User: The target is the intracellular proteinase inhibitor BsuPI domain-containing protein: MALEGTLDATVSTDGIDDSVTFEFTVTNTDSSAAELQFPDAAKAEFVVEDEGREVWRFSDGRMFAQVVSSERLAPDESATYEAEWSDPQPGEFTVAAELRAREMTCEARMSVTVPE

The starting binder is a nanobody, numbered sequentially along its chain: QVQLVESGGGLVQAGGSLRLSCAASGSISRFGAMGWYRQAPGKQRELVAAITSRGRTNYADSVKGRFTISRGNAKNTVYLQMNSLSVEDTAVYYCAAAALAYYGGGFDENNYYYWGQGTQVTVSS

Predicted complex (target, then binder):
């Protein structure tokens, strides 16, 4: 099984509610279907770090449906997970996204700059 | 204690329009996705429309071209514009929200942790 992850970010610091929106895309690059099994609705996690120090975590303070589910990805099919970091501090950060499926892993990292 | 509050339901004649609104109360982060489900008597709850924080939408086939979901300017506010209503649209409409938006395998009901109490829409002939 081969899952490929990509991570994208959109920074908005020009409105009433500054934010960074993350888009984590998981693609099945294998020739056979992948069955992703999730223990709850927190199917992906996002962490923002400043020089190795965690400054934000998506799952903190949120509630997720406690229902087991599965998602089937055909070859070359993708699933996308979106999360928002509200009121981000200015700076340069590393963002990591991780798939929270049983027995299958996928992650992606990128740098993000939040202007003053 | 997050609460989703629906408004805009009611009685309307076939061919008419209604606009549903949903807003979150309480102190919360933005939801990744919000949407509308409906349940008619004796039927299973079904997706009507959903929208992500980045504006991606999903509609049930039965409402495409007649219903439009949109996000409001206020945080965690969505609207459902329902045009060309028919008696088959009669149902309780529930607002739903998920912290994490999911797109690719559809807007799965199991991703939604927060649900409103529902608002009745009745379409008469």
């Amino acid at each position: 099984m081969a899952l490929e992850g990509t991570l994208d970010a959109t920074v908005s610091t020009d409105g009433i509610d500054d934010s960074v929106t993350f888009e984590f895309t998981v693609t099945n690059t294998d020739s056979s279907a992948a069955e992703l099994q999730f223990p709850d609705a927190a199917k992906a996690e996002f962490v923002v770090e400043d020089e190795g120090r965690e400054v934000w975590r998506f799952s903190d303070g949120r509630m997720f449906a406690q229902v087991v589910s599965s998602e089937r990805l055909a070859p070359d099919e993708s699933a996308t997970y979106e999360a928002e970091w509200s009121d981000p501090q200015p700076g340069e950060f590393t963002v990591a996204a991780e798939l929270r499926a049983r027995e299958m892993t996928c992650e992606a990292r990128m740098s993000v700059t939040v202007p003053e | 204690q997050v609460q989703l509050v629906e408004s805009g339901g009611g009685l309307v004649q076939a061919g008419g329009s209604l606009r549903l609104s949903c807003a979150a109360s309480g102190s919360i982060s933005r939801f990744g996705a919000m949407g509308w489900y409906r349940q008619a008597p004796g039927k299973q709850r079904e997706l009507v429309a959903a929208i992500t924080s980045r504006g991606r939408t999903n509609y049930a086939d039965s409402v495409k071209g007649r219903f439009t979901i949109s996000r409001g300017n206020a945080k965690n506010t969505v609207y459902l514009q329902m045009n060309s209503l028919s008696v088959e649209d009669t149902a309780v409409y529930y607002c739903a929200a998920a912290a994490l938006a999911y797109y690719g395998g559809g807007f799965d009901e199991n991703n939604y942790y927060y649900w409103g109490q529902g608002t009745q829409v009745t379409v008469s002939s």

All structures, and all gains or losses in binding, are computed rather than measured.

With arginine in place of the binder's Asn110, is predicted binding tightened or loosened?

Model: Greatly loosened, by the prediction. Asn110, in CDR3, rests against the target's Val67. The variant cannot be placed reliably on the target, so its contacts are unknown, but a long, charged side chain may suit that small hydrophobic surface poorly.

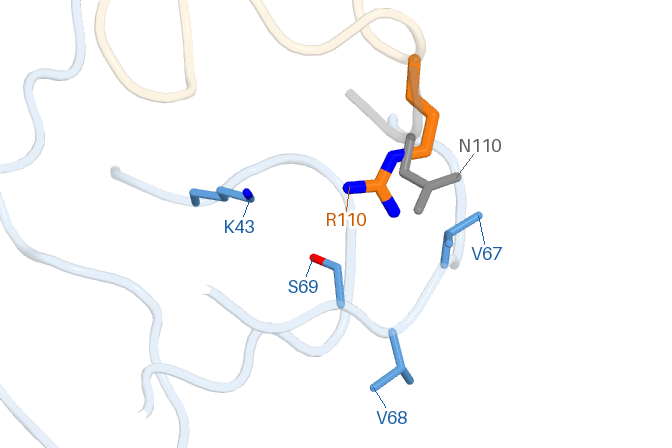
Arginine (orange) in place of Asn110 (gray), with target residues Lys43, Val67, Val68 and Ser69 in blue. The close-ups each come from a single predicted structure, whose polar contacts are dashed; the description keeps to bonds found in a majority of the models.

User: Is proline in place of Tyr102 expected to increase affinity?

Model: No; a large decrease is expected. This CDR3 tyrosine lies against the target's Glu71 and Tyr81 and hydrogen-bonds to Glu71. No dependable complex emerges with proline, which removes the aromatic ring and may distort the neighboring backbone where it pairs with a target strand.

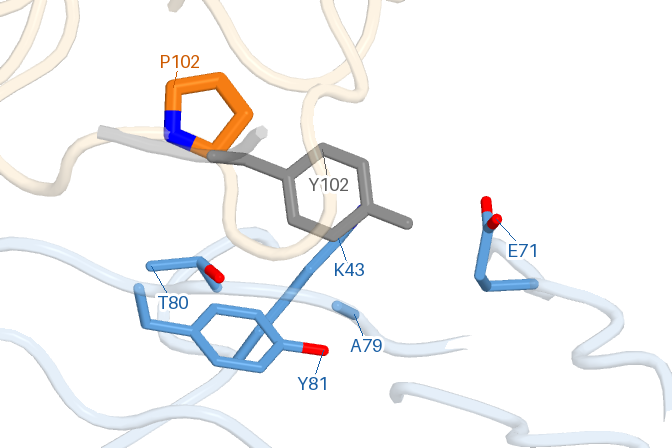
Proline in place of Tyr102, overlaid on the earlier pose, with target residues Glu71, Thr80 and Tyr81.

User: Would lysine in place of Thr52 disrupt binding?

Model: Yes, severe disruption is predicted. Thr52, in CDR2, touches and hydrogen-bonds to the target's Glu82. Lysine offers a complementary charge, yet the variant has no clear binding mode. The position probably needs a short side chain.

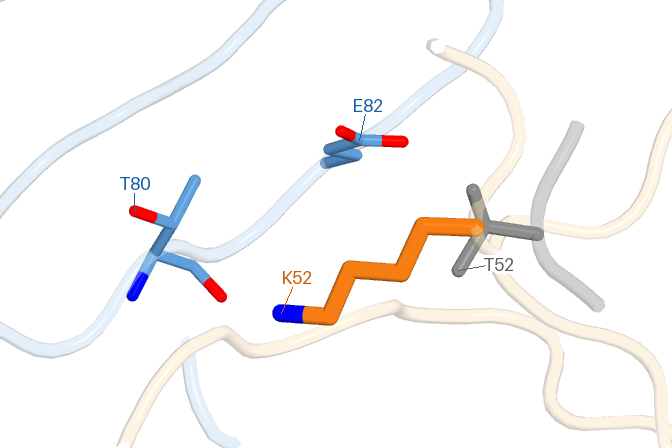
Lysine in place of Thr52, with target residues Thr80 and Glu82.

User: Claim: tyrosine in place of Leu100 makes a better binder than the running best. Agree or disagree?

Model: Disagree; it is predicted to bind worse. Leu100, in CDR3, nestles among the target's Lys43, Ala44, Phe58 and Tyr81. Tyrosine's placement is uncertain, but it may be too large and polar for this mostly hydrophobic pocket.

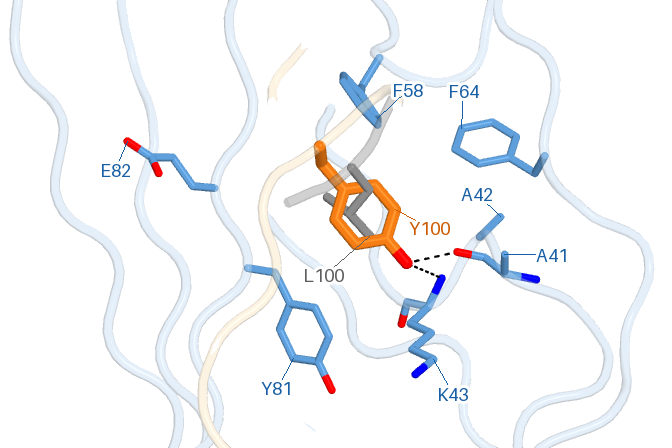
Tyrosine in place of Leu100, with target residues Lys43, Phe58, Phe64 and Tyr81.

User: Does phenylalanine in place of Asn111 improve complementarity at the interface?

Model: No, modelled binding worsens. Asn111, in CDR3, hydrogen-bonds to the target's Lys43. The variant's structure is too uncertain to read, though a phenyl ring cannot supply that bond, which may explain the loss.

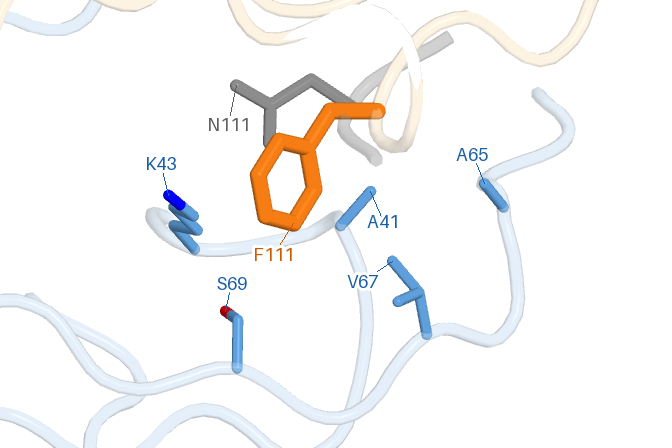
Phenylalanine in place of Asn111, with target residues Lys43, Ala65 and Val67.

User: With aspartate in place of Asn111, is binding tightened or loosened?

Model: Much tightened, according to the prediction. The hydrogen bond to the target's Lys43 becomes a salt bridge, with little change in side-chain size. That pairing seems to outweigh both the nearby negative charge of target Glu71 and the loss of packing between binder Ala101 and target Glu82. This variant becomes the running best.

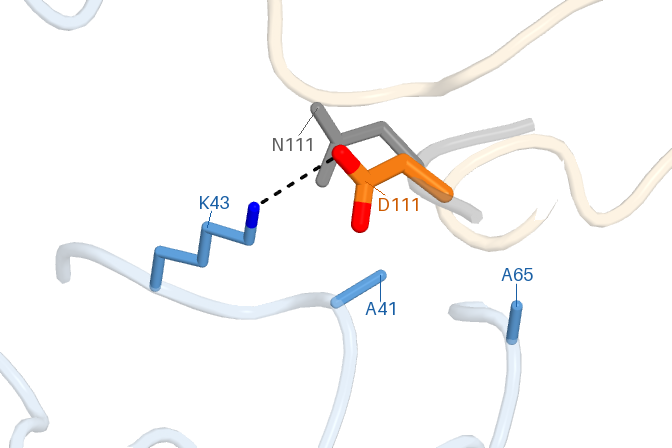
Aspartate in place of Asn111, with target residues Ala41, Lys43 and Ala65.

User: Is isoleucine in place of Tyr113 expected to raise affinity?

Model: No; a steep fall is expected. Tyr113, in CDR3, covers Met63, Phe64 and Ala65 in a target loop. The isoleucine variant has no trustworthy pose. Hydrophobicity alone appears insufficient here, perhaps because a branched side chain cannot match the ring's broad face.

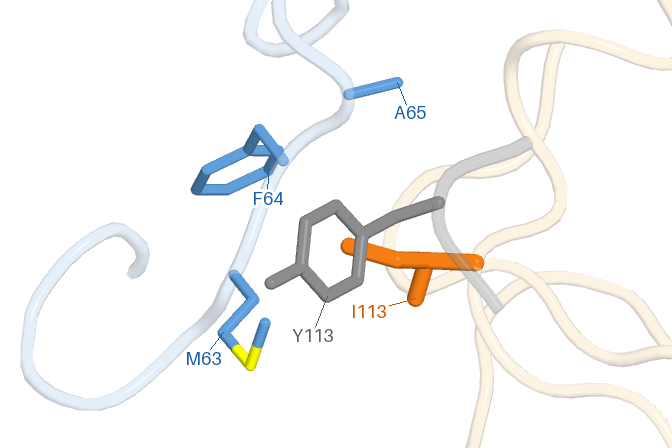
Isoleucine in place of Tyr113, with target residues Met63, Phe64 and Ala65.

User: Would phenylalanine in place of Tyr102 disrupt binding?

Model: Yes, predicted binding is badly disrupted. In the running best, Tyr102 contacts the target's Lys43, Glu71 and Tyr81, hydrogen-bonding to Lys43 and Glu71. The variant's arrangement is unresolved, but since only the hydroxyl is removed, its hydrogen bonding probably matters a great deal.

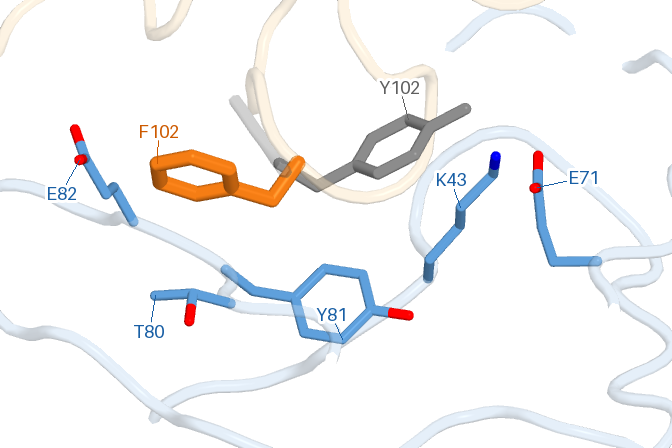
Phenylalanine in place of Tyr102, overlaid on the earlier pose, with target residues Lys43, Glu71 and Tyr81.

User: Claim: phenylalanine in place of Tyr102, together with leucine in place of Tyr103, beats the running best. Agree or disagree?

Model: Disagree; computed binding is far worse. Phe102 sits against the target's Glu71, Ala79 and Tyr81 but lacks the hydrogen bonds to Lys43 and Glu71. Leu103 keeps the backbone bond and packing with target Thr80, and touches Glu82 without tyrosine's hydrogen bond to it. The previous trial suggests that the mutation at 102 is enough to explain the drop.

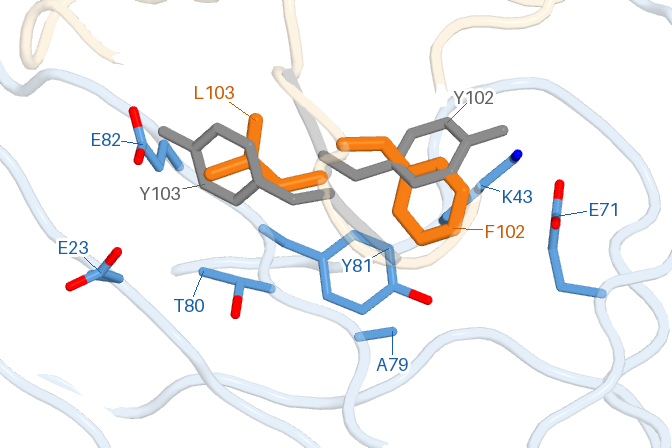
Phenylalanine in place of Tyr102 and leucine in place of Tyr103, with target residues Lys43, Glu71, Thr80, Tyr81 and Glu82.

User: Do alanine in place of Leu100 and aspartate in place of Tyr113 together improve complementarity?

Model: No, predicted binding worsens sharply, and no reliable complex is found. Alanine would underfill leucine's pocket by target Phe58 and Tyr81, while aspartate would put a charge where tyrosine meets target Met63 and Phe64. This trial cannot apportion the blame.

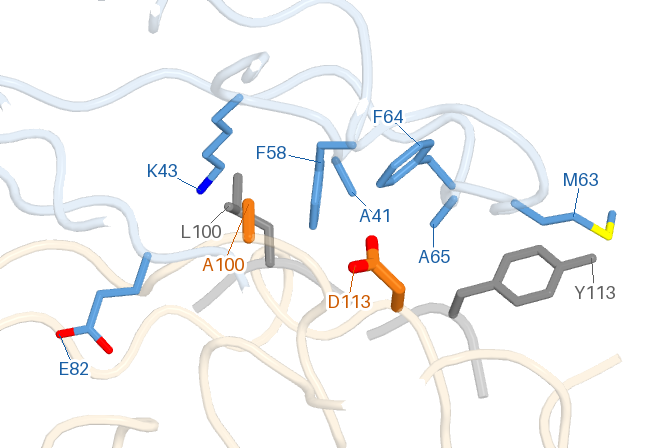
Alanine in place of Leu100 and aspartate in place of Tyr113, with target residues Lys43, Phe58, Met63 and Phe64.

User: With proline in place of Leu100, is binding tightened or loosened?

Model: Greatly loosened in the model, with no settled position on the target. Proline lacks leucine's reach into the pocket and may also bend the backbone beside binder Ala101, which hydrogen-bonds to the backbone of target Glu82.

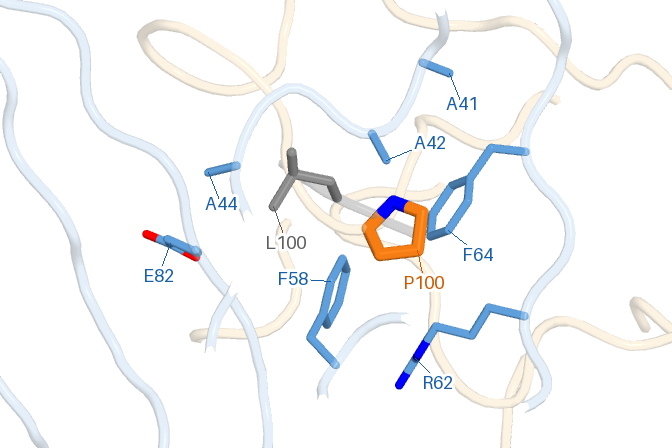
Proline in place of Leu100, with target residues Ala44, Phe58, Phe64 and Glu82.

User: Are phenylalanine in place of Ser29 and proline in place of Arg30 together expected to increase affinity?

Model: No; essentially no change is expected. In CDR1, Ser29 only grazes the target's Arg62, whereas Phe29 packs against it. Pro30 still touches target Glu84 but gives up arginine's salt bridge to it and the backbone hydrogen bond to Arg62. Binder Tyr114 gains a hydrogen bond to the backbone of target Met63. Gains and losses may cancel, and the running best stays as it is.

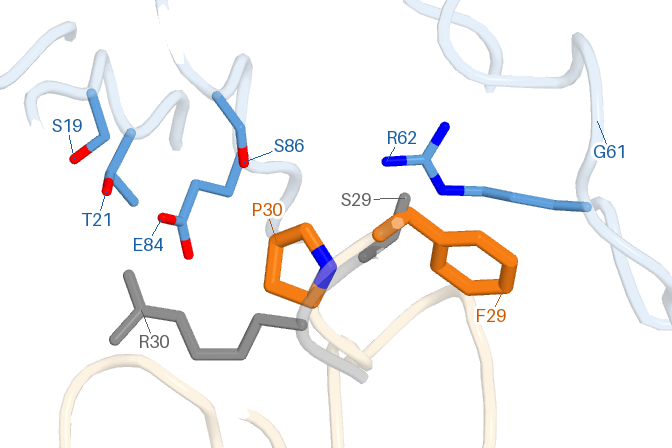
Phenylalanine in place of Ser29 and proline in place of Arg30, with target residues Arg62, Glu84 and Ser86.

User: Would serine in place of Gly104, plus aspartate in place of Tyr113, disrupt binding?

Model: Yes, a large loss is predicted, and the new contacts cannot be assigned. Gly104, in CDR3, only brushes the target's Glu77, Ser78 and Ala79, while Tyr113 lies across target Met63, Phe64 and Ala65. Losing that ring is a plausible cause, given the isoleucine trial, but neither mutation is isolated.

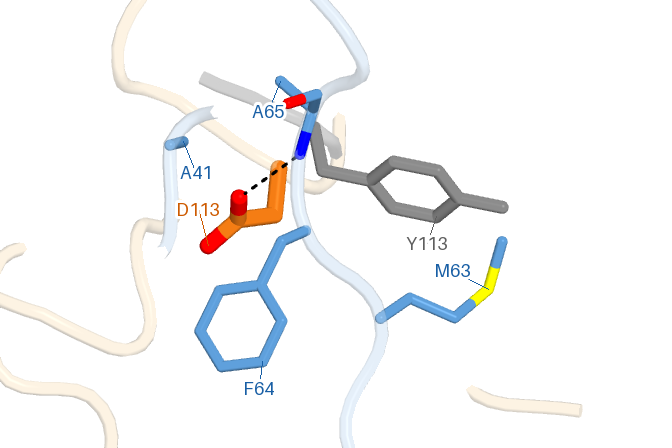
Aspartate in place of Tyr113, with target residues Met63, Phe64 and Ala65.

User: Claim: phenylalanine in place of Ser29, on its own, binds better than the running best. Agree or disagree?

Model: Agree, it is predicted to bind better, and Phe29 is carried forward with Asp111. The ring turns a glancing contact with target Arg62 into packing, plausibly because aromatic faces suit arginine's flat, charged end. Binder Tyr114 again gains its bond to target Met63, although binder Arg30 loses its backbone bond to Arg62 and binder Leu100 loses contact with target Ala44. The comparison suggests that proline at 30 cancels this benefit in the paired trial.

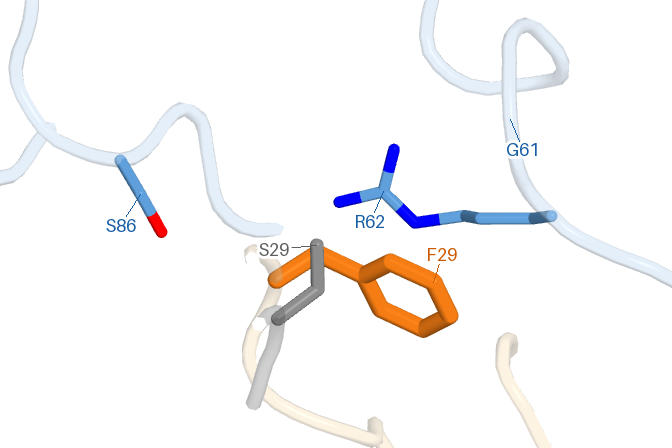
Phenylalanine in place of Ser29, with target residues Gly61, Arg62 and Ser86.

User: Do leucine in place of Ser53 and leucine in place of Tyr103 together improve complementarity?

Model: Yes, modelled binding improves, and both join the running best. Ser53, in CDR2, has no consistent partner, whereas Leu53 lies against the target's Thr21, Ala83 and Glu84 and makes a backbone hydrogen bond to Glu82. Leu103 retains the backbone bond to target Thr80 and adds packing there.

Elsewhere, binder Arg30 gains a backbone bond to target Glu84, binder Thr52 a hydrogen bond to target Glu82, and binder Arg54 a salt bridge to target Asp8. Arg54 no longer touches Thr21, and binder Tyr102 loses its bond to target Lys43. Fuller coverage of the target's strands may explain the gain, but neither leucine can be credited alone.

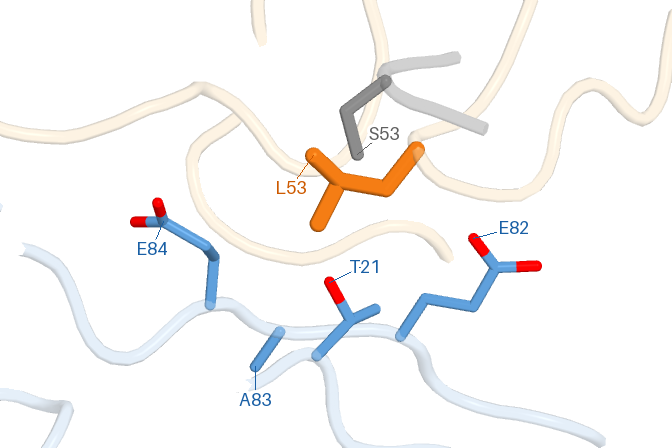
Leucine in place of Ser53, with target residues Thr21, Glu82, Ala83 and Glu84.

User: With aspartate in place of Ala101, is binding tightened or loosened?

Model: Much loosened, by the prediction. Ala101, in CDR3, rests on the target's Glu82, and their backbones hydrogen-bond. Aspartate keeps that bond but brings a negative charge close to Glu82, so repulsion is the likely cause. Binder Arg54 gains a salt bridge to Glu82, but the binder loses Arg30's backbone bond to target Glu84, Thr52's bond to target Glu82 and Leu53's contact with target Thr21. Alanine stays.

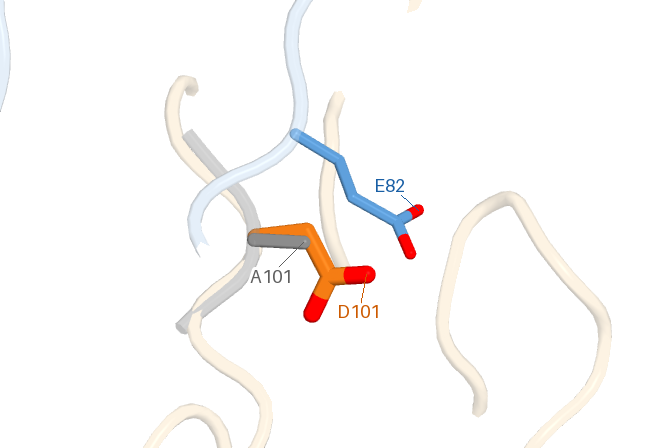
Aspartate in place of Ala101, with target residue Glu82.

User: Which design ranks best overall?

Model: The nanobody carrying Phe29, Leu53, Leu103 and Asp111, which is predicted to bind far better than the start: QVQLVESGGGLVQAGGSLRLSCAASGSIFRFGAMGWYRQAPGKQRELVAAITLRGRTNYADSVKGRFTISRGNAKNTVYLQMNSLSVEDTAVYYCAAAALAYLGGGFDENDYYYWGQGTQVTVSS

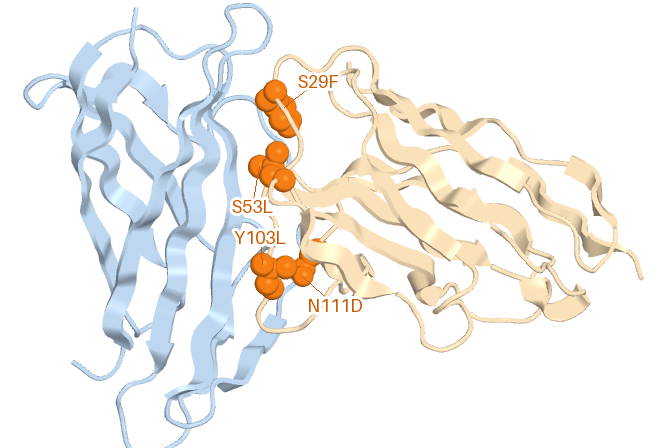
The whole final complex, with the target pale blue, the binder pale orange and side chains that differ from the start as orange spheres.

User: What does this target want from a binder?

Model: The predictions favor a CDR3 whose backbone at 101 and 103 pairs with the target's Glu82 and Thr80. Around that pairing, they favor leucine at 100 in the pocket by target Phe58 and Tyr81, tyrosine at 102 with its hydroxyl for target Glu71, a short acid at 111 for target Lys43, and tyrosine's broad ring at 113 over target Met63 to Ala65.

In the other loops, they favor an aromatic ring at 29 against target Arg62, a small polar threonine at 52, and leucine at 53, supported only in combination with Leu103. Binder arginines at 30, 54 and 56 meet the target's acidic surface, though the last two are untested by mutation.

The predictions disfavor a negative charge at 101, long basic side chains at 52 or 110, phenylalanine at 102 or 111, proline at 100 or 102, tyrosine at 100, and loss of the ring at 113.